The binder covers a patch where the sides of helices meet a loop rich in proline and histidine. Small alanines and threonines leave parts of the patch shallow, the prolines and a tryptophan make it greasy, and a few charged side chains stand around it. The target is NGG1p interacting factor NIF3 from an Alphaproteobacteria bacterium, possibly only one domain of it. The binder is a nanobody, which meets its target mainly through three loops, CDR1 to CDR3.

Everything below, structures and binding outcomes alike, comes from computation, not from experiment.

Target sequence: MSKWLDSYRVTIFVPLDALEDFILTVSPHIPAFLGTYDHVCWWSENGIEQSRKVKDGVIKRVPCARFECSLPYDEKKVTAFIETAVKPAHPWEEPVIVIQETKNLSPA

Starting nanobody: QVQLVESGGGLVQVGGSLRLSCVVSGSIFEAAVAGWYRQAPGKRREMVADIFKDGFEVYAGSVKGRFTISRDNAKKTSYLQMNNVKPEDTGVYYCRLINKKVYWGQGTQVTVSS

The two are predicted to dock like this:
């Protein structure tokens, strides 16, 4: 019987030219907590990230992937994932990282 | 300027051991993910191992249990201890560092002979 697990959904916008190295670097931190598979992540590559640096920037549009994974409901694990894997693998100083509290369905 | 210098490659007999070192110049090592990749002739470059700043280690399935990655932040050095080597471990081994950018060493040849 499936269980409802508390979890964190992590969404990271990654420039396409950094995507492969990003996935290879961060996916090993994704544990097998929803079943028997680890490294479980997903992404779409048809996105655009728009931004402007506040003081003197120009609007920039960067082809980006939306990378997502689910992590256990443990803030320390999410923080370690972000600080030790995501941030070093991401080319931007201020990457967009969204964390949502979610429920995941796990197989019994 | 960041430079990655590998050493320790060479000829090793099947079942033997070899230790690779990568010394990193520059201030970016401590926060970086340090790793080793390899490329056999005619094949794509593949990940062998990564070690994160908190000591978390990741291995390719083909080397798990035989190879050990480590890092010494004070010496800005990562190590790959290769034990029980097999013919399929032959290739050029590249040190990789990722901290906002991907940095590669020039590679060191490892040749496993019977």
């Amino acid at each position: 019987m499936s269980k409802w697990l508390d979890s964190y959904r992590v969404t990271i916008f990654v420039p396409l030219d950094a995507l492969e190295d990003f996935i290879l670097t961060v996916s090993p931190h994704i544990p097998a907590f929803l079943g028997t598979y680890d490294h479980v992540c997903w992404w779409s590559e048809n996105g655009i990230e728009q931004s402007r640096k506040v003081k003197d920037g120009v609007i920039k549009r960067v082809p980006c992937a939306r990378f997502e994974c689910s992590l256990p409901y443990d803030e320390k694990k999410v923080t370690a994932f972000i600080e030790t894997a995501v941030k070093p693998a991401h080319p931007w100083e201020e990457p967009v990282i969204v964390i949502q509290e979610t429920k995941n369905l796990s197989p019994a | 300027q960041v430079q990655l210098v590998e050493s320790g490659g060479g000829l090793v007999q099947v079942g033997g051991s070899l230790r690779l070192s990568c010394v990193v110049s520059g201030s970016i090592f401590e926060a970086a993910v340090a790793g080793w990749y390899r490329q056999a002739p005619g094949k794509r470059r593949e990940m062998v191992a990564d070690i994160f700043k908190d000591g978390f280690e990741v291995y390719a399935g083909s080397v798990k249990g035989r190879f050990t990655i480590s890092r010494d932040n004070a010496k800005k050095t990562s190590y790959l201890q290769m034990n029980n080597v097999k013919p399929e471990d032959t290739g050029v081994y590249y040190c990789r560092l990722i901290n906002k950018k991907v940095y590669w060493g020039q590679g060191t040849q490892v040749t496993v002979s019977s």

Residues are numbered sequentially along each chain. On the target, the helices supply D21, L24, T25, A80, E83, T84, A85, K87, P88 and A89, and the loops supply P28, H29, H90, P91 and W92.

In the starting model, binder V33 (CDR1) lay against target T25 and P88. From CDR2, F52 touched T25, H29 and A85, K53 and D54 met T84, F56 covered H29, and V58 sat on P28. From CDR3, R96 formed a salt bridge with D21 and an H-bond to T25, I98 met A89, and V102 leaned on D21. The K100 side chain H-bonded to the backbone of K87 and W92 and packed against P91, while its own backbone H-bonded to that of P88.

### Design 1: F56→Y

The first edit, F56→Y in CDR2, was predicted to diminish binding, so the starting design remained the current lead. F56 had covered target H29, but Y56 could not be placed reliably. Tyrosine keeps the aromatic ring and adds a polar hydroxyl; the contacts do not show why that should cost anything.

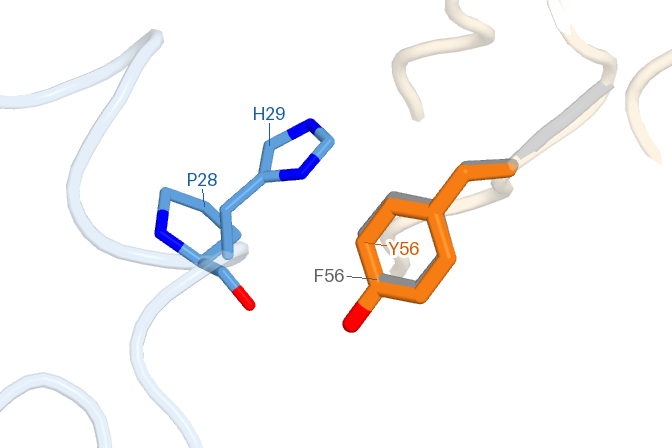
Binder F56→Y laid onto the earlier pose, near target P28 and H29, with the old side chain gray, the new one orange and the target's residues blue. The close-ups each come from a single predicted structure, whose polar contacts are dashed; the text goes by what most predictions agree on, which may be fewer bonds.

### Design 2: D50→Q + F52→Y + K53→R

With these three CDR2 edits made together, predicted binding was weaker, and the lead did not change. D50 had no steady partner, F52 touched T25, H29 and A85, and K53 met T84. None of the replacements had a dependable modelled position, so the loss cannot be assigned to any one of them.

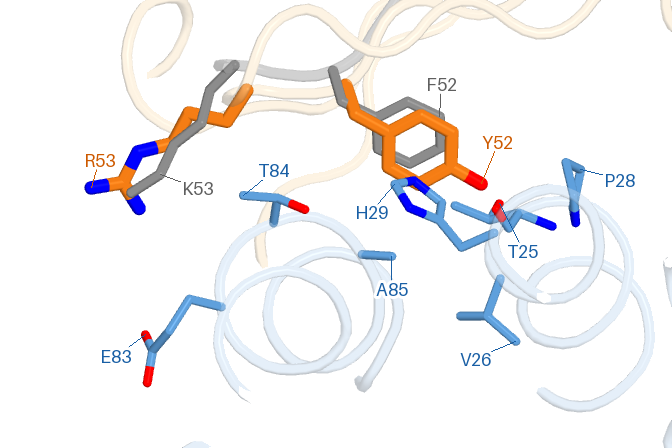
Binder F52→Y and K53→R laid onto the earlier pose, near target T25, V26, P28, H29, E83, T84 and A85.

### Design 3: I98→V

The CDR3 edit I98→V was predicted to boost binding by a large margin, and it was carried forward. I98 had met only target A89; V98 met both T25 and A89. Valine is one carbon shorter than isoleucine, and the smaller side chain probably suits this shallow spot better.

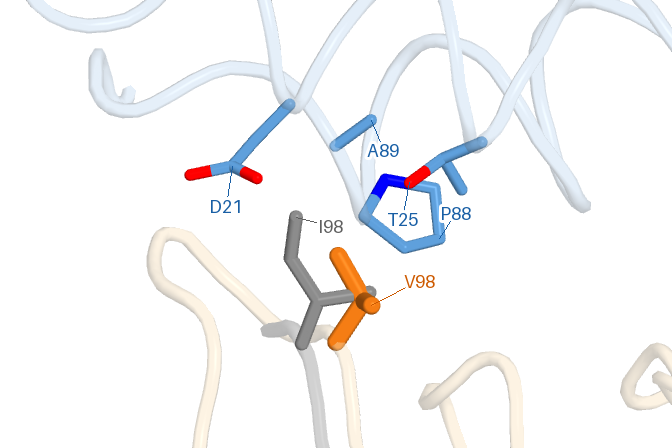
Binder I98→V near target D21, T25, P88 and A89.

### Design 4: V33→I

In CDR1, V33→I was computed to be strongly unfavorable, and the lead with V98 stood. V33 had touched T25 and P88, whereas I33 kept only P88. The extra carbon may fit poorly beside T25.

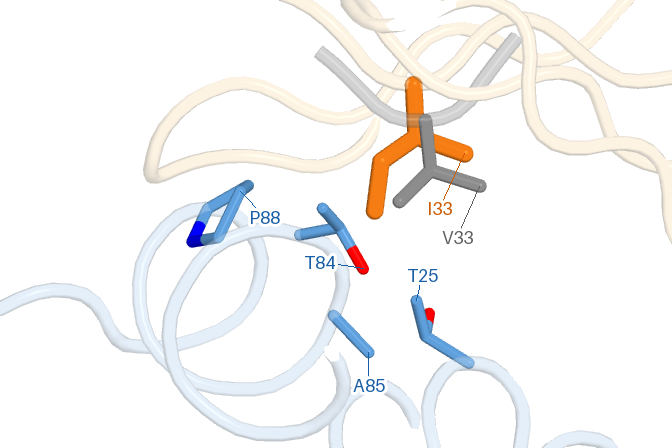
Binder V33→I near target T25, T84, A85 and P88.

### Design 5: V58→A

The edit V58→A, in CDR2, was predicted to bind more tightly and joined I98→V in the current lead. It did so while giving up contact: V58 had rested on target P28, and A58 only grazed it. One inference is that less bulk is preferred beside this proline, so more contact is not always better.

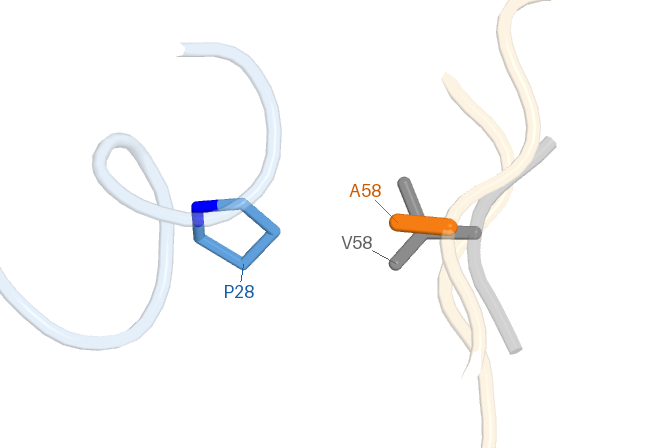
Binder V58→A near target P28.

### Design 6: V102→Y

At the end of CDR3, V102→Y was predicted to bind far more weakly and was set aside. V102 had leaned on target D21, while Y102 had no trustworthy placement. Tyrosine is much larger than valine, and its size may be the problem here.

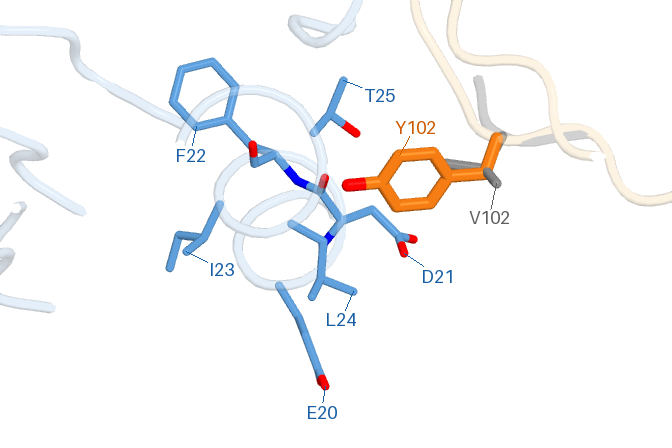
Binder V102→Y laid onto the earlier pose, near target E20, D21, F22, I23, L24 and T25.

### Design 7: F52→L

Replacing the CDR2 phenylalanine, F52→L, left predicted binding about level, so the lead kept F52. Both side chains touched target H29, T84 and A85. Around them, D50 gained an H-bond and packing to H29, while F56 lost its packing there. Leucine is also nonpolar, which may be why it could stand in for the ring.

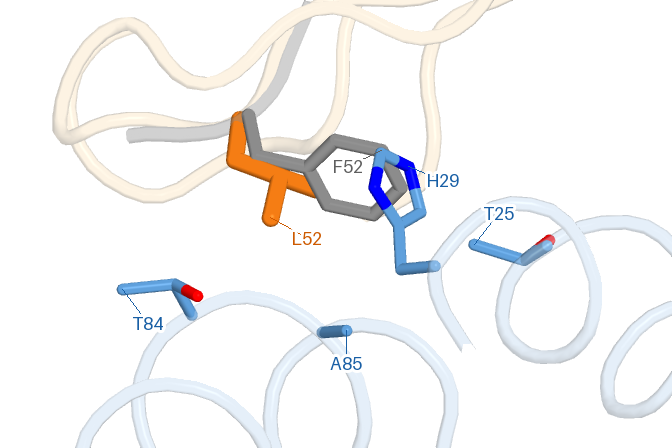
Binder F52→L near target T25, H29, T84 and A85.

### Design 8: V33→I, on the newer lead

V33→I was tried again, now beside V98 and A58, and was once more computed to be highly unfavorable. V33 had touched T25; I33 shifted to A85 and P88, and the salt bridge between binder R96 and target D21 disappeared. Losing that pairing of opposite charges may have contributed.

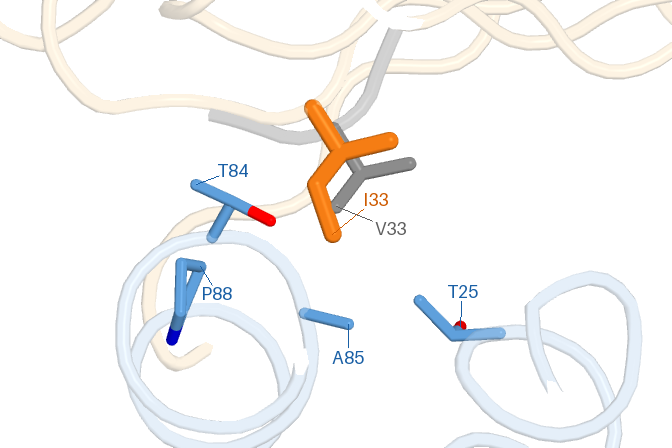
Binder V33→I near target T25, T84, A85 and P88.

### Design 9: V33→I + F52→L + E57→T

This trio was predicted to bind about as well as the current lead, which was therefore kept. I33 again met A85 and P88 instead of T25, and the R96–D21 salt bridge was again missing. L52 held H29, T84 and A85, D50 gained its H-bond to H29, F56 lost its packing there, and T57 brushed H29, where E57 had made no steady contact. Something in the combination appears to offset the cost of I33, but the contacts do not say what.

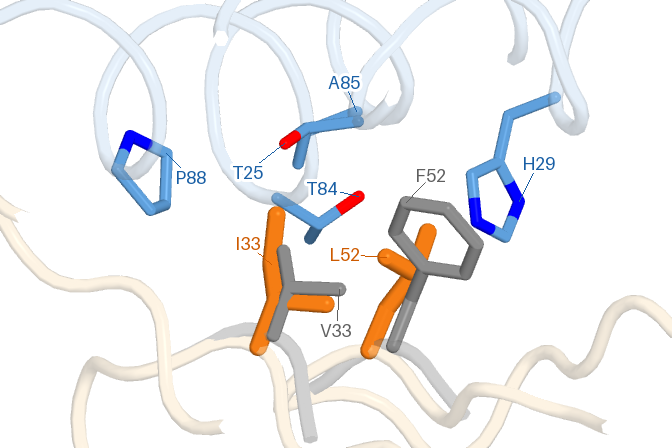
Binder V33→I and F52→L near target T25, H29, T84, A85 and P88.

### Design 10: D50→S + R96→L + N99→S

Together, these edits were predicted to diminish binding severely, and the lead was unchanged. R96 had held D21 by a salt bridge and T25 by an H-bond; D50 had lightly touched L24 and P28, and N99 had lightly touched P88. No replacement settled into a reliable position. Leucine cannot form a salt bridge, a likely part of the loss, though the three edits were not separated.

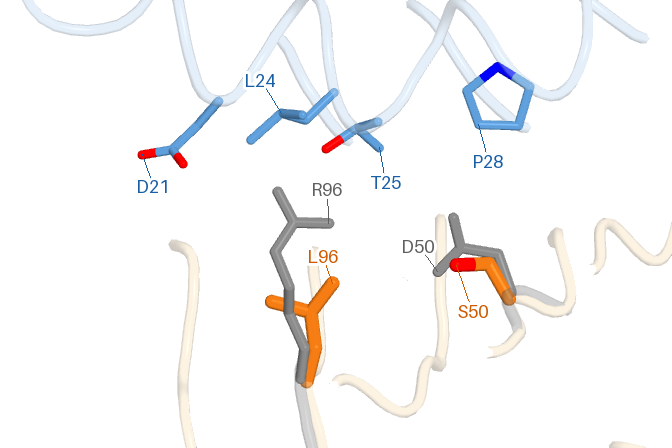
Binder D50→S and R96→L laid onto the earlier pose, near target D21, L24, T25 and P28.

### Design 11: F52→N

With F52→N, predicted binding was much weaker, and F52 stayed. The phenylalanine had touched H29, T84 and A85; the modelled position of N52 was too uncertain to read. Asparagine is polar, and this spot probably favors a nonpolar side chain, as the level result with leucine also suggests.

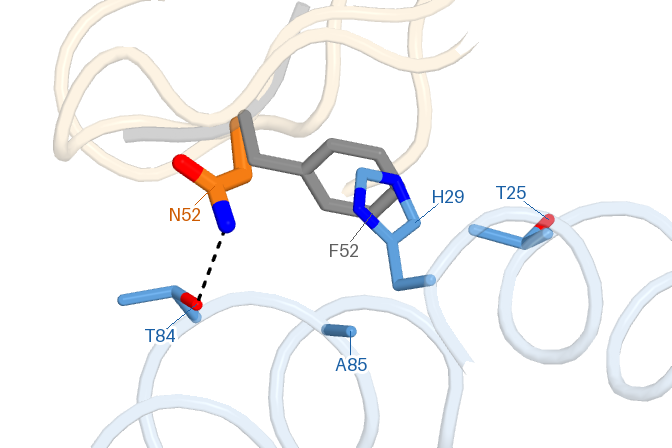
Binder F52→N near target T25, H29, T84 and A85.

### Design 12: F56→L

The edit F56→L made no real difference to predicted binding, and the lead was retained. Both F56 and L56 packed against target H29. An aromatic ring does not seem essential at this position.

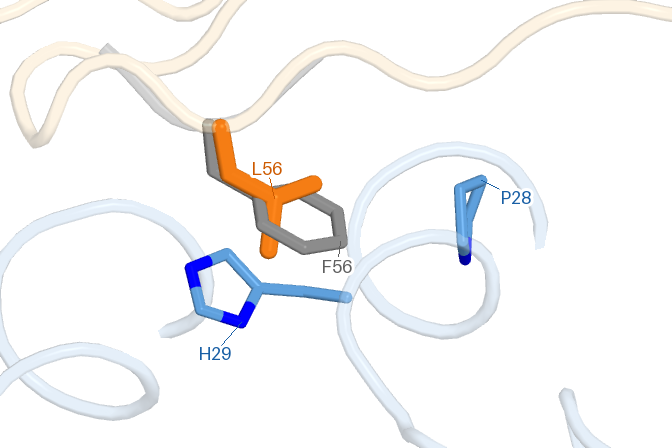
Binder F56→L near target P28 and H29.

### Design 13: F52→L + D54→N + F56→S

This CDR2 trio was computed to be favorable, and all three edits joined V98 and A58 in the current lead. L52 kept H29, T84 and A85. N54 still met T84 but lost the H-bond that D54 had made to H29, and S56 only skimmed H29, which F56 had covered. D50 now H-bonded to H29 and packed on it. F52→L alone had been level despite the same D50 gain, so that contact does not explain the improvement, and the shares of D54→N and F56→S remain unknown.

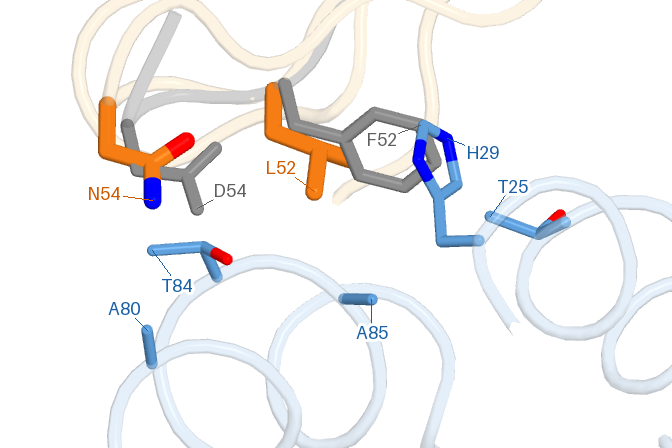
Binder F52→L and D54→N near target T25, H29, A80, T84 and A85.

### Design 14: A58→K

Putting a lysine at the edited CDR2 position, A58→K, was predicted to weaken binding greatly, and A58 was kept. K58 touched both P28 and H29, more than A58 did, yet D50 lost its packing on H29. A long, charged side chain may crowd this site, in keeping with the earlier gain from valine to alanine.

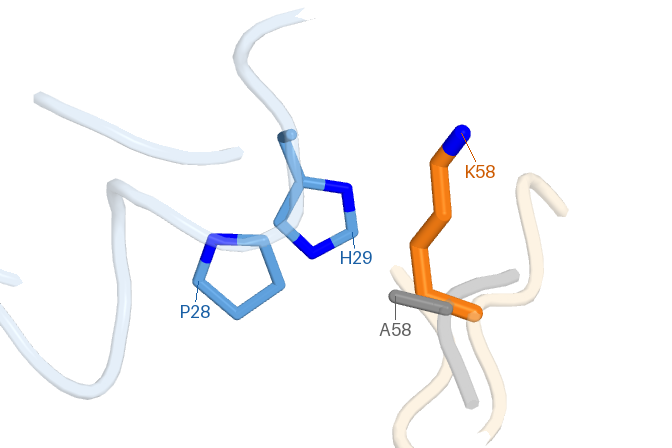
Binder A58→K near target P28 and H29.

### Design 15: E57→D

For E57→D, predicted binding was essentially unchanged, so E57 stayed. Both residues only brushed target H29. The edit preserves the negative charge and shortens the side chain by one carbon, a small change at a lightly used position.

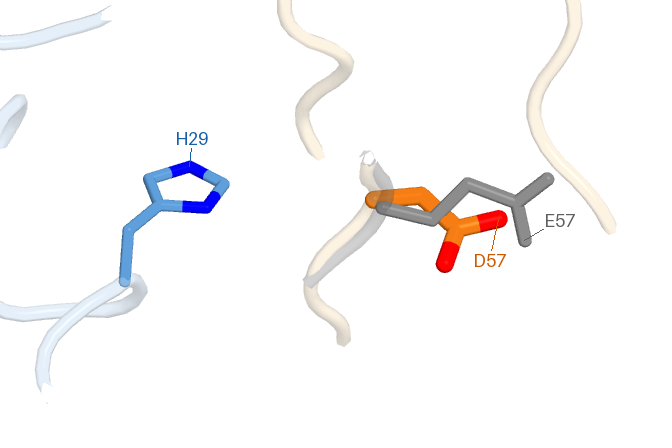
Binder E57→D near target H29.

### Design 16: S56→K

The edit S56→K was computed to be neither favorable nor unfavorable, and the lead kept S56. Serine and lysine alike made only slight contact with H29. With so little contact either way, the position may simply have little influence in this lead.

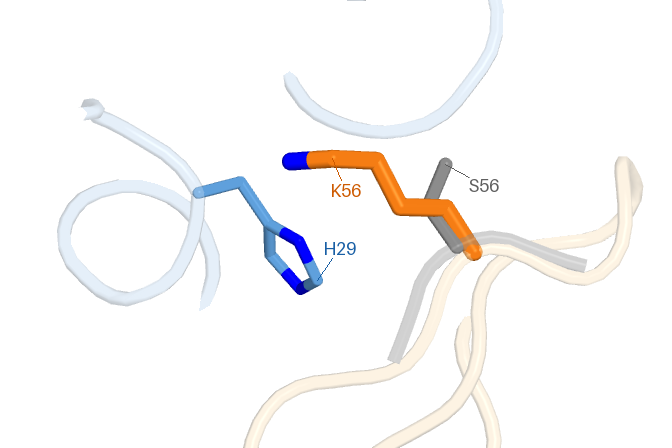
Binder S56→K near target H29.

### Design 17: D50→L

At the CDR2 aspartate, D50→L was predicted to bind far more weakly, and D50 was retained. The aspartate had H-bonded to target H29 and packed on it, but L50 had no well-defined placement. Leucine has neither the charge nor the polarity to replace that H-bond, a plausible reason for the loss.

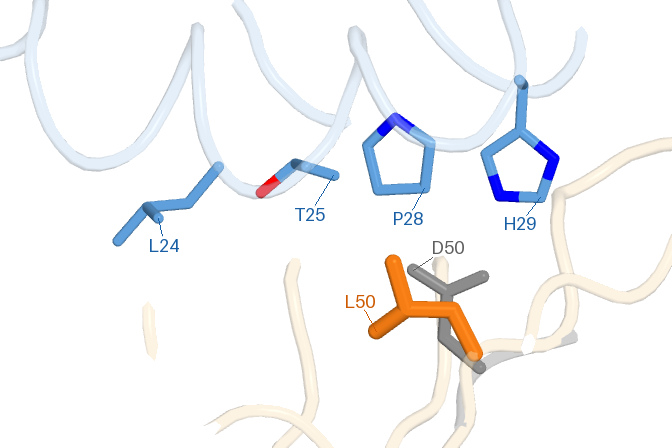
Binder D50→L laid onto the earlier pose, near target L24, T25, P28 and H29.

### Design 18: D50→W

A large aromatic at the same position, D50→W, was also predicted to diminish binding greatly, leaving the lead as it was. Again the contact with H29 was not dependably replaced. Tryptophan is bulky and lacks aspartate's negative charge, and either difference could matter.

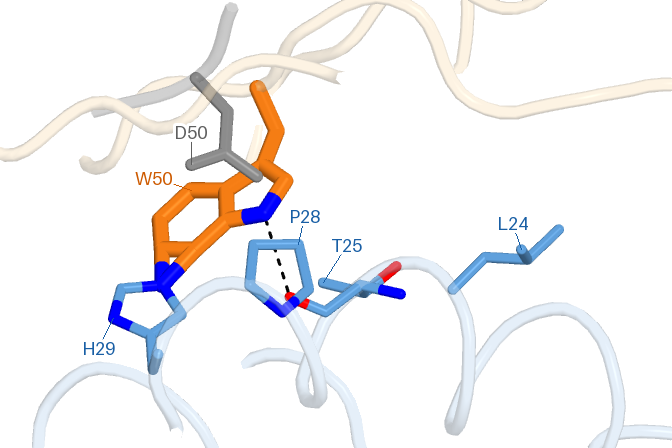
Binder D50→W near target L24, T25, P28 and H29.

### The final design

The overall best is the lead from design 13, carrying I98→V, V58→A, F52→L, D54→N and F56→S. Its predicted binding is far stronger than that of the starting nanobody.

Final nanobody: QVQLVESGGGLVQVGGSLRLSCVVSGSIFEAAVAGWYRQAPGKRREMVADILKNGSEAYAGSVKGRFTISRDNAKKTSYLQMNNVKPEDTGVYYCRLVNKKVYWGQGTQVTVSS

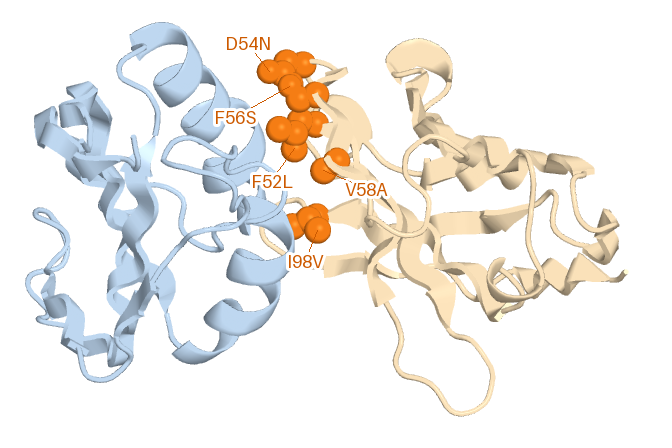
The whole final complex, with the target pale blue, the binder pale orange and the side chains that differ from the start shown as orange spheres.

### What this target wants from a binder

The predictions favor compact, nonpolar side chains against the shallow helical surface. Valine is preferred at 98, beside T25 and A89. Valine also looks best at 33, near T25: isoleucine was costly twice on its own, though level within a trio. At 52, against H29, T84 and A85, leucine or phenylalanine serves, while asparagine is best avoided. Position 58, beside P28, favors small alanine over valine and especially over lysine. At 102, near D21, valine is favored over tyrosine.

Charge matters at particular points. D50 is worth keeping in the final setting, where it meets H29 and where leucine and tryptophan both fared badly. R96 pairs with D21 and looks valuable, but it was changed only alongside other residues. K100, which reaches the backbone of K87, H90 and W92 in the final model, was never tested, so its importance is inferred from contacts alone.

Positions 56 and 57 are more forgiving. Leucine and lysine were each neutral at 56 in their respective leads, though tyrosine was unfavorable in the starting design, and aspartate was neutral at 57. N54 and S56 came in together with L52, so their separate value is unsettled. The broader lesson is to judge a side chain by how it suits its spot: added bulk or added contact did not reliably improve the prediction.